The starting design is a 65-residue minibinder that sits against a thioredoxin domain-containing protein from Diaporthales, touching it through an N-terminal loop and two helices.

Target sequence: MASEDPKAVANSIAAQAAATQIPHFLYVAASIINGRSWCGDCRNAEPLIQKHFPSGSEPQRLTVQYAGDPATWRNAKNPWRKFGVTALPTLFKVTPDGNWSKLVEGEVYDVEKLERFVASNESRL

Starting design: YNLLDDFSEEELEDFFQNLRNNMGGAAAARYARRRREARRRAGASAESLAIYDRALRRFLRKISQ

A model of the two together, with the target as the first chain:
Amino acid sequence: MASEDPKAVANSIAAQAAATQIPHFLYVAASIINGRSWCGDCRNAEPLIQKHFPSGSEPQRLTVQYAGDPATWRNAKNPWRKFGVTALPTLFKVTPDGNWSKLVEGEVYDVEKLERFVASNESRL
Amino acid sequence: YNLLDDFSEEELEDFFQNLRNNMGGAAAARYARRRREARRRAGASAESLAIYDRALRRFLRKISQ
Repeated sequence: MASEDPKAVANSIAAQAAATQIPHFLYVAASIINGRSWCGDCRNAEPLIQKHFPSGSEPQRLTVQYAGDPATWRNAKNPWRKFGVTALPTLFKVTPDGNWSKLVEGEVYDVEKLERFVASNESRL
Repeated sequence: YNLLDDFSEEELEDFFQNLRNNMGGAAAARYARRRREARRRAGASAESLAIYDRALRRFLRKISQ
């Protein structure tokens, strides 16, 4: 399979958030085919995701997972659909206390929603 | 919301092991106990808590050896 078990990924990310005491994020998106996402909403979201989670940033707070090509994504047995991803892209956030929230599809590239969602305030911990 | 509410006993043991790997056994145990109580206060079902408690007992036994 091209992707890891979604629950295993979620468990790892939640543990990292707990250990580092900052929120961690899981971005589930359409797979890249010939250098390009097949999903328009995912293509719209990519520049904003990169803006908030630049390559090489420390500590690394973002995990990216690909839900598959169109056929794999349309399959009702796709592990990410079973996990609760109903649309692409979906951006999950887990707090150090283990609370999850998400932005779905067009919400991921709503500039103000994304900025608020990603904002970290370690003093609130 | 908590995505882990529907996790099986084995999946919860994996979570506890990930905690141990990231913060050490003592810290992981403290975190897991706090989270157990937080889930009870948030209204987790008796069945869900029982599954959690079984996974936690197995984890605590493992780290005490």

In the binder's loop, Y1 pairs its backbone with target W100 and rests against it, L3 lies on target F83 and W100, and F7 meets target K7 and N11. The binder's first helix runs along an alanine-rich target helix: E11 forms a salt bridge with target K7, while F15, L19, N22 and M23 cover the stretch from target N11 to A19. From the second helix, Y31 and R35 hydrogen-bond to the backbone of target P96 and G98, respectively.

All structures and binding effects described here are computed, and none has been measured. Each round mutates the binder template, the best design so far, and is compared with it.

Round 1 tests F15W, which the model finds less likely to bind. F15 lies against target N11, A14 and A15, whereas the tryptophan variant has no reliable placement. The larger indole may not fit where the phenyl ring does.

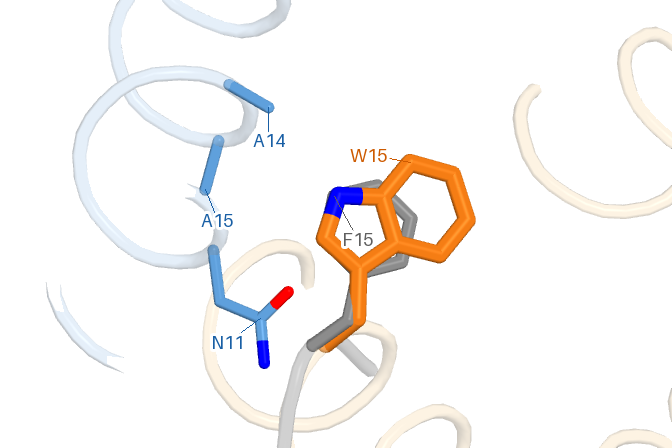
F15W beside target N11, A14 and A15, with the old side chain gray, the new one orange and target residues blue. These views use one predicted model apiece and draw its polar contacts as dashes; the text goes by what most predictions agree on, which may be fewer bonds.

In round 2, N22W makes predicted binding much less likely. N22 rests on target Q16, and with tryptophan the model cannot settle on a pose. A bulky ring is plausibly hard to accommodate in place of this small polar group.

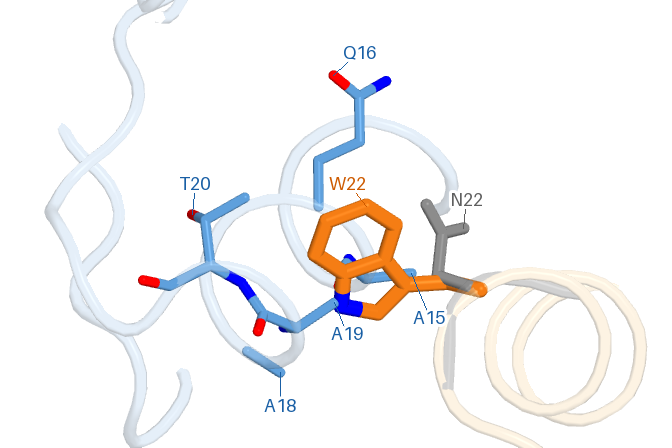
N22W, laid onto the template's pose, with target A15, Q16, A18, A19 and T20.

Round 3 introduces E11P, and the modelled likelihood of binding stays about the same. Proline keeps the backbone hydrogen bond to target N11 but gives up the packing and salt bridge with target K7. Binder L4 also replaces F7 against target N11. The salt bridge thus seems dispensable, at least with proline, which is often tolerated near the start of a helix.

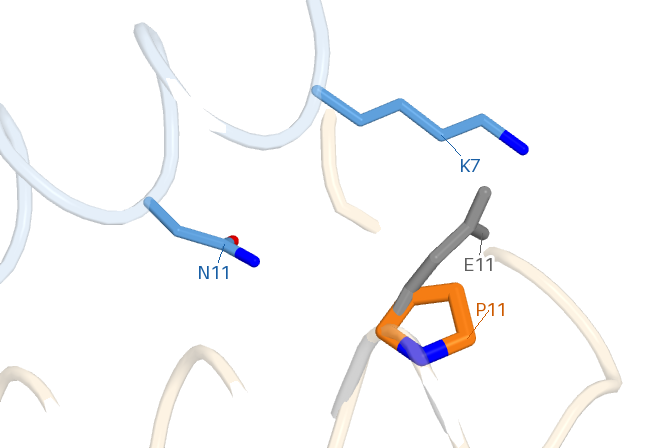
E11P with target K7 and N11.

D14E, in round 4's neighbourhood of the helix, is distinct from that round's mutation, L19N, which is far less likely to bind by the model. L19 covers target A15, and the asparagine variant cannot be placed with confidence. An alanine methyl group offers an amide no hydrogen-bonding partner, so the loss of nonpolar contact is a likely cause.

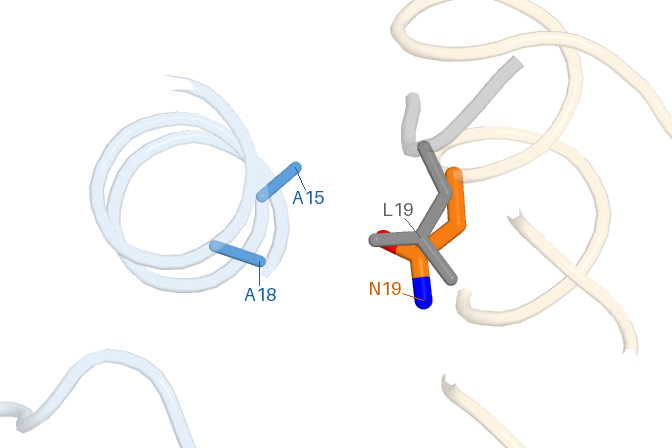
L19N with target A15 and A18.

With D14E in round 5, the prediction is essentially unchanged. Aspartate only grazes target N11, and the longer glutamate only grazes target A8 and N11, as befits a position at the edge of the interface.

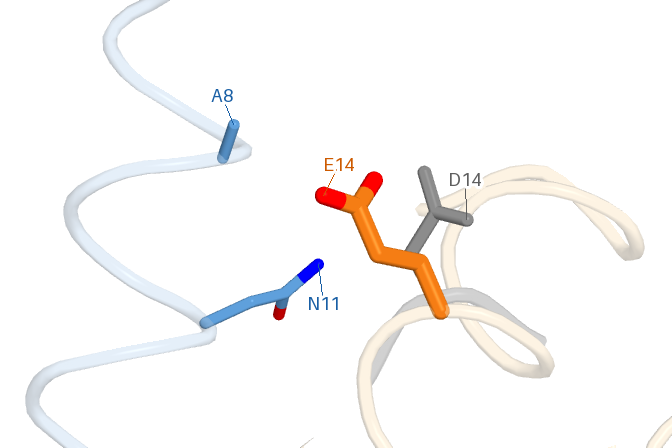
D14E with target A8 and N11.

Round 6, L3D, gives a design the model rates less likely to bind. Leucine nestles against target F83 and W100, while the aspartate variant has no dependable pose. Burying a carboxylate beside aromatic rings probably costs hydration with little in return.

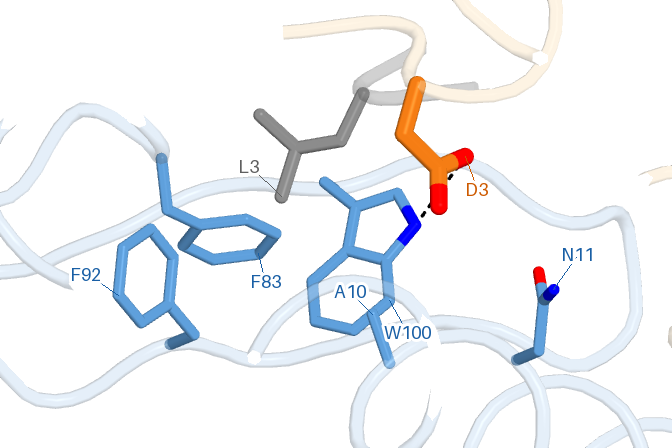
L3D with target A10, N11, F83, F92 and W100.

F7L in round 7 lowers the predicted chance of binding. Phenylalanine reaches both target K7 and N11, but leucine reaches only K7. Elsewhere, binder R35 loses its hydrogen bond to target G98, and binder E11 comes close to the similarly charged target D5. The smaller side chain may let the binder shift unfavorably. The template is still the starting design.

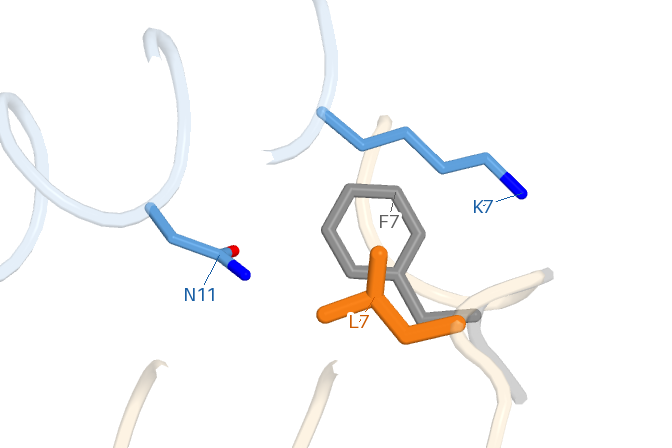
F7L with target K7 and N11.

Round 8 tries D6F, and the model judges it far more likely to bind. Aspartate hardly meets target K7, whereas F6 has a backbone hydrogen bond to it. Binder N2 now rests on target G98 and hydrogen-bonds to N99 and the backbone of D97. Some contacts go: binder L3 with target F83, F7 with K7, and R35 with G98. The new ring itself packs against no target residue, so the benefit may come from reshaping the loop or removing a charge. D6F joins the template.

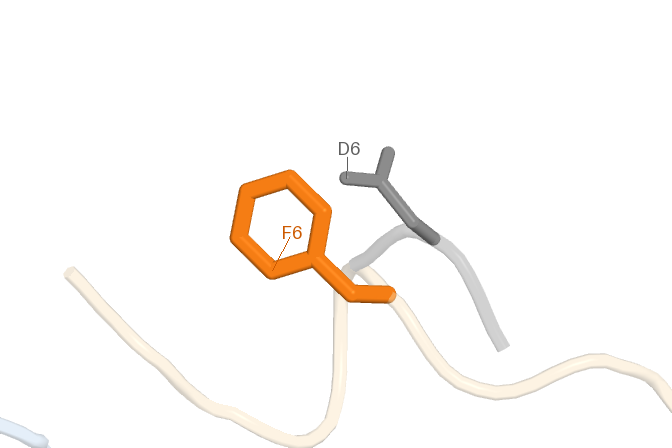
D6F, with no target residue near enough to be drawn.

In round 9, L19F is much less likely to bind by the model. Leucine's contact with target A15 gives way to an uncertain pose. Together with L19N, this suggests that the site needs both nonpolar character and something like leucine's shape.

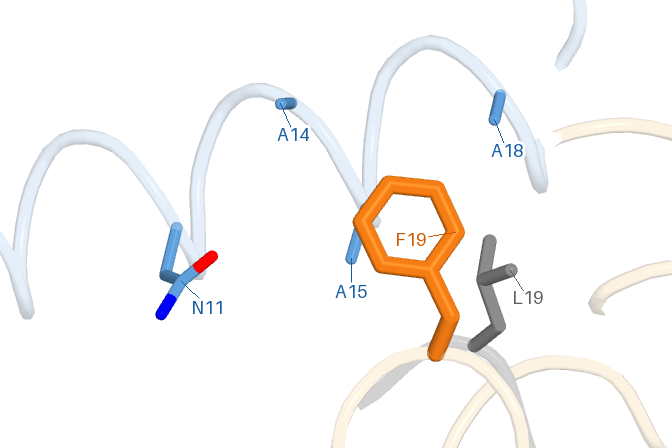
L19F with target N11, A14, A15 and A18.

F6Y, in round 10, leaves predicted binding about where it was. The backbone hydrogen bond to target K7 persists, and the added hydroxyl finds no partner on the target. The template keeps phenylalanine.

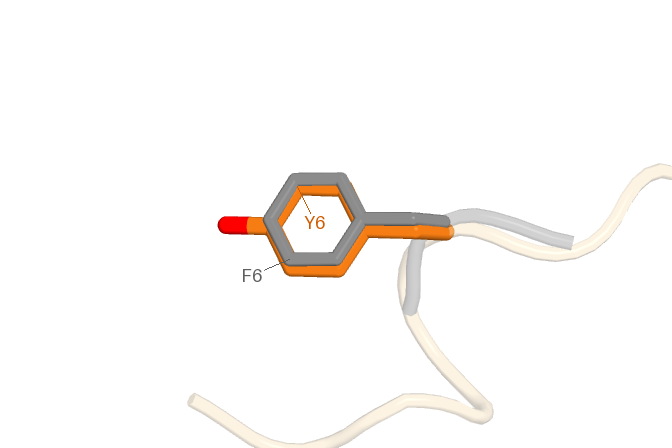
F6Y, with no target residue close enough to appear.

Round 11 brings Y31L, which is about as likely to bind as the template in the model. Leucine still lies on target A18 but cannot make tyrosine's hydrogen bond to the backbone of target P96. Binder R35 bonds to that backbone instead, and F7 regains target K7, perhaps offsetting the lost contacts of binder N2 with target N99, F15 with N11, and M23 with A18. Y31 stays.

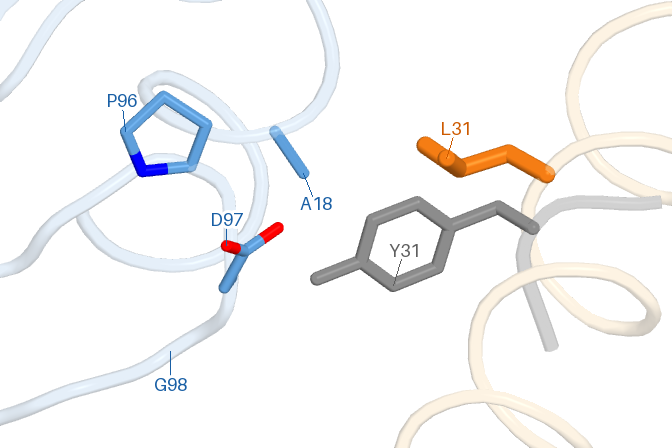
Y31L with target A18, P96, D97 and G98.

With E11L in round 12, the computed likelihood of binding falls sharply. Leucine retains the packing on target K7 and the backbone hydrogen bond to target N11, but not the salt bridge. Since proline lost that bridge harmlessly on the earlier template, charge alone is a doubtful explanation. Binder D14 gains a hydrogen bond to target N11, but N2 lets go of target D97, G98 and N99, which may matter more.

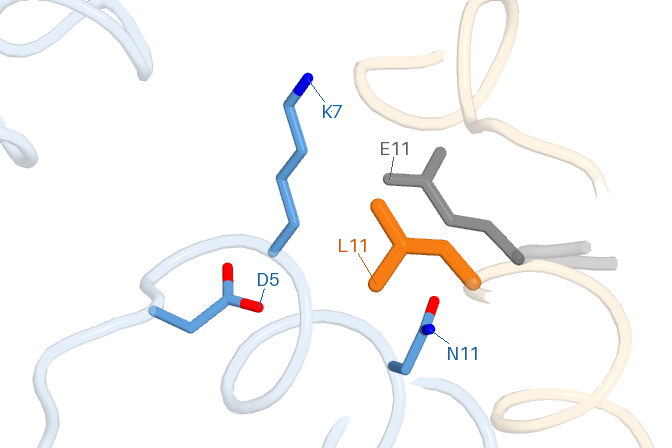
E11L with target D5, K7 and N11.

Round 13 tests F15Y, predicted to be far less likely to bind. Tyrosine keeps contact with target N11 but leaves A14 and A15, possibly because its hydroxyl suits that nonpolar patch poorly. Binder N2 again loses its hold on target D97 through N99. Contacts gained by binder L3, F7 and N22, with target F83, K7 and A15 respectively, apparently do not compensate.

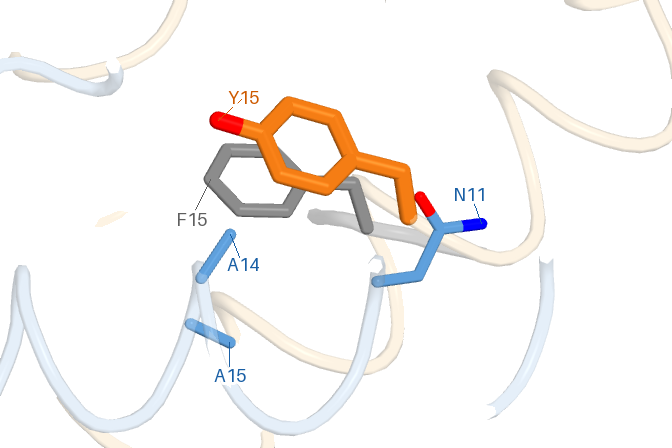
F15Y with target N11, A14 and A15.

F15N in round 14 also makes modelled binding much less likely. No trustworthy pose emerges, and a short amide presumably cannot cover target A14 and A15 as the phenyl ring does.

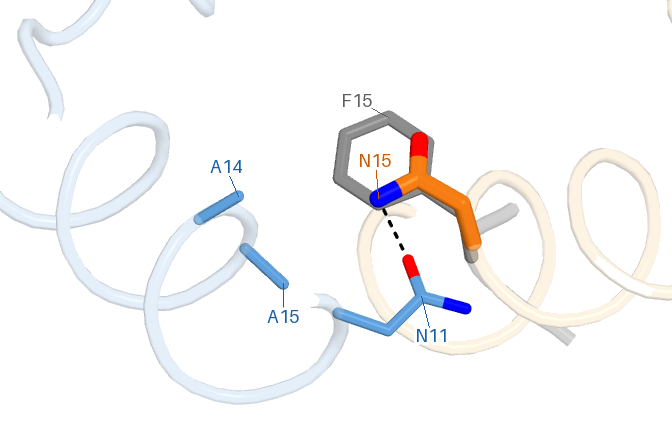
F15N with target N11, A14 and A15.

Round 15 returns to F15W, now alongside F6, and the model finds it far less likely to bind. Phenylalanine's packing on the target helix again gives way to an unresolved placement. Larger, smaller and hydroxylated replacements all fall short, pointing to a close fit for phenylalanine.

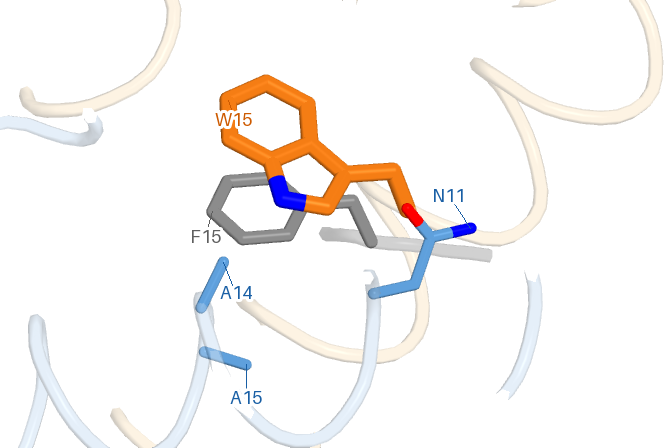
F15W on the D6F template, with target N11, A14 and A15.

In round 16, Y1Q is more likely to bind, by the model. Glutamine preserves the backbone pairing with target W100 but drops tyrosine's packing against it, and binder R35 loses a hydrogen bond to the backbone of target D97. These contacts do not explain the gain, though they suggest the ring is unnecessary. Y1Q is carried forward.

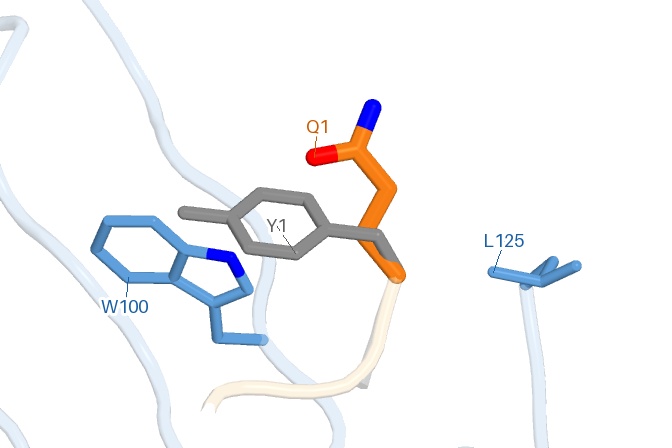
Y1Q with target W100 and L125.

The best design overall is Y1Q/D6F. It has a confidently predicted interface and is far more likely to bind, by the model, than the starting design.

Final design: QNLLDFFSEEELEDFFQNLRNNMGGAAAARYARRRREARRRAGASAESLAIYDRALRRFLRKISQ

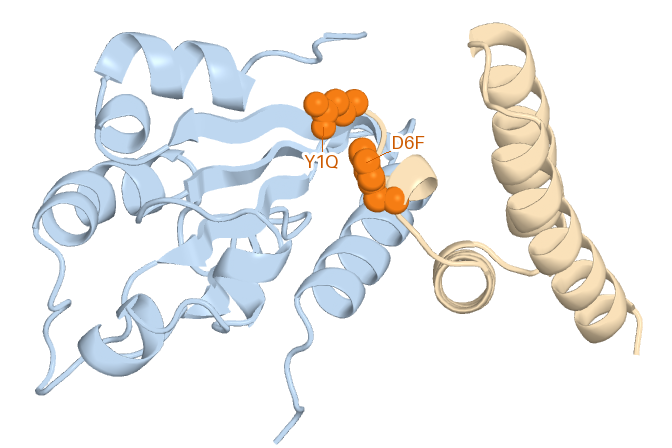
The final complex, with the target pale blue, the binder pale orange and the side chains that differ from the start as orange spheres.

The predictions favor a binder that covers this target's alanine-rich helix with well-fitted nonpolar side chains: phenylalanine at position 15 over target N11, A14 and A15, and leucine at 19 over A15. Polar or bulkier replacements are best avoided at both, as is tryptophan at 22. Position 11 accepts glutamate, and proline on the starting design, but leucine is disfavored. Positions 14 and 31 tolerate the changes tried.

In the binder's loop, the model prefers glutamine to tyrosine at 1, where the backbone pairs with target W100, and an aromatic residue to aspartate at 6. N2 holds target D97 through N99, L3 lies on target A10, V94 and W100, and F7 rests on target N11. The predictions favor keeping that arrangement, with neither an acid at position 3 nor leucine in place of the ring at 7.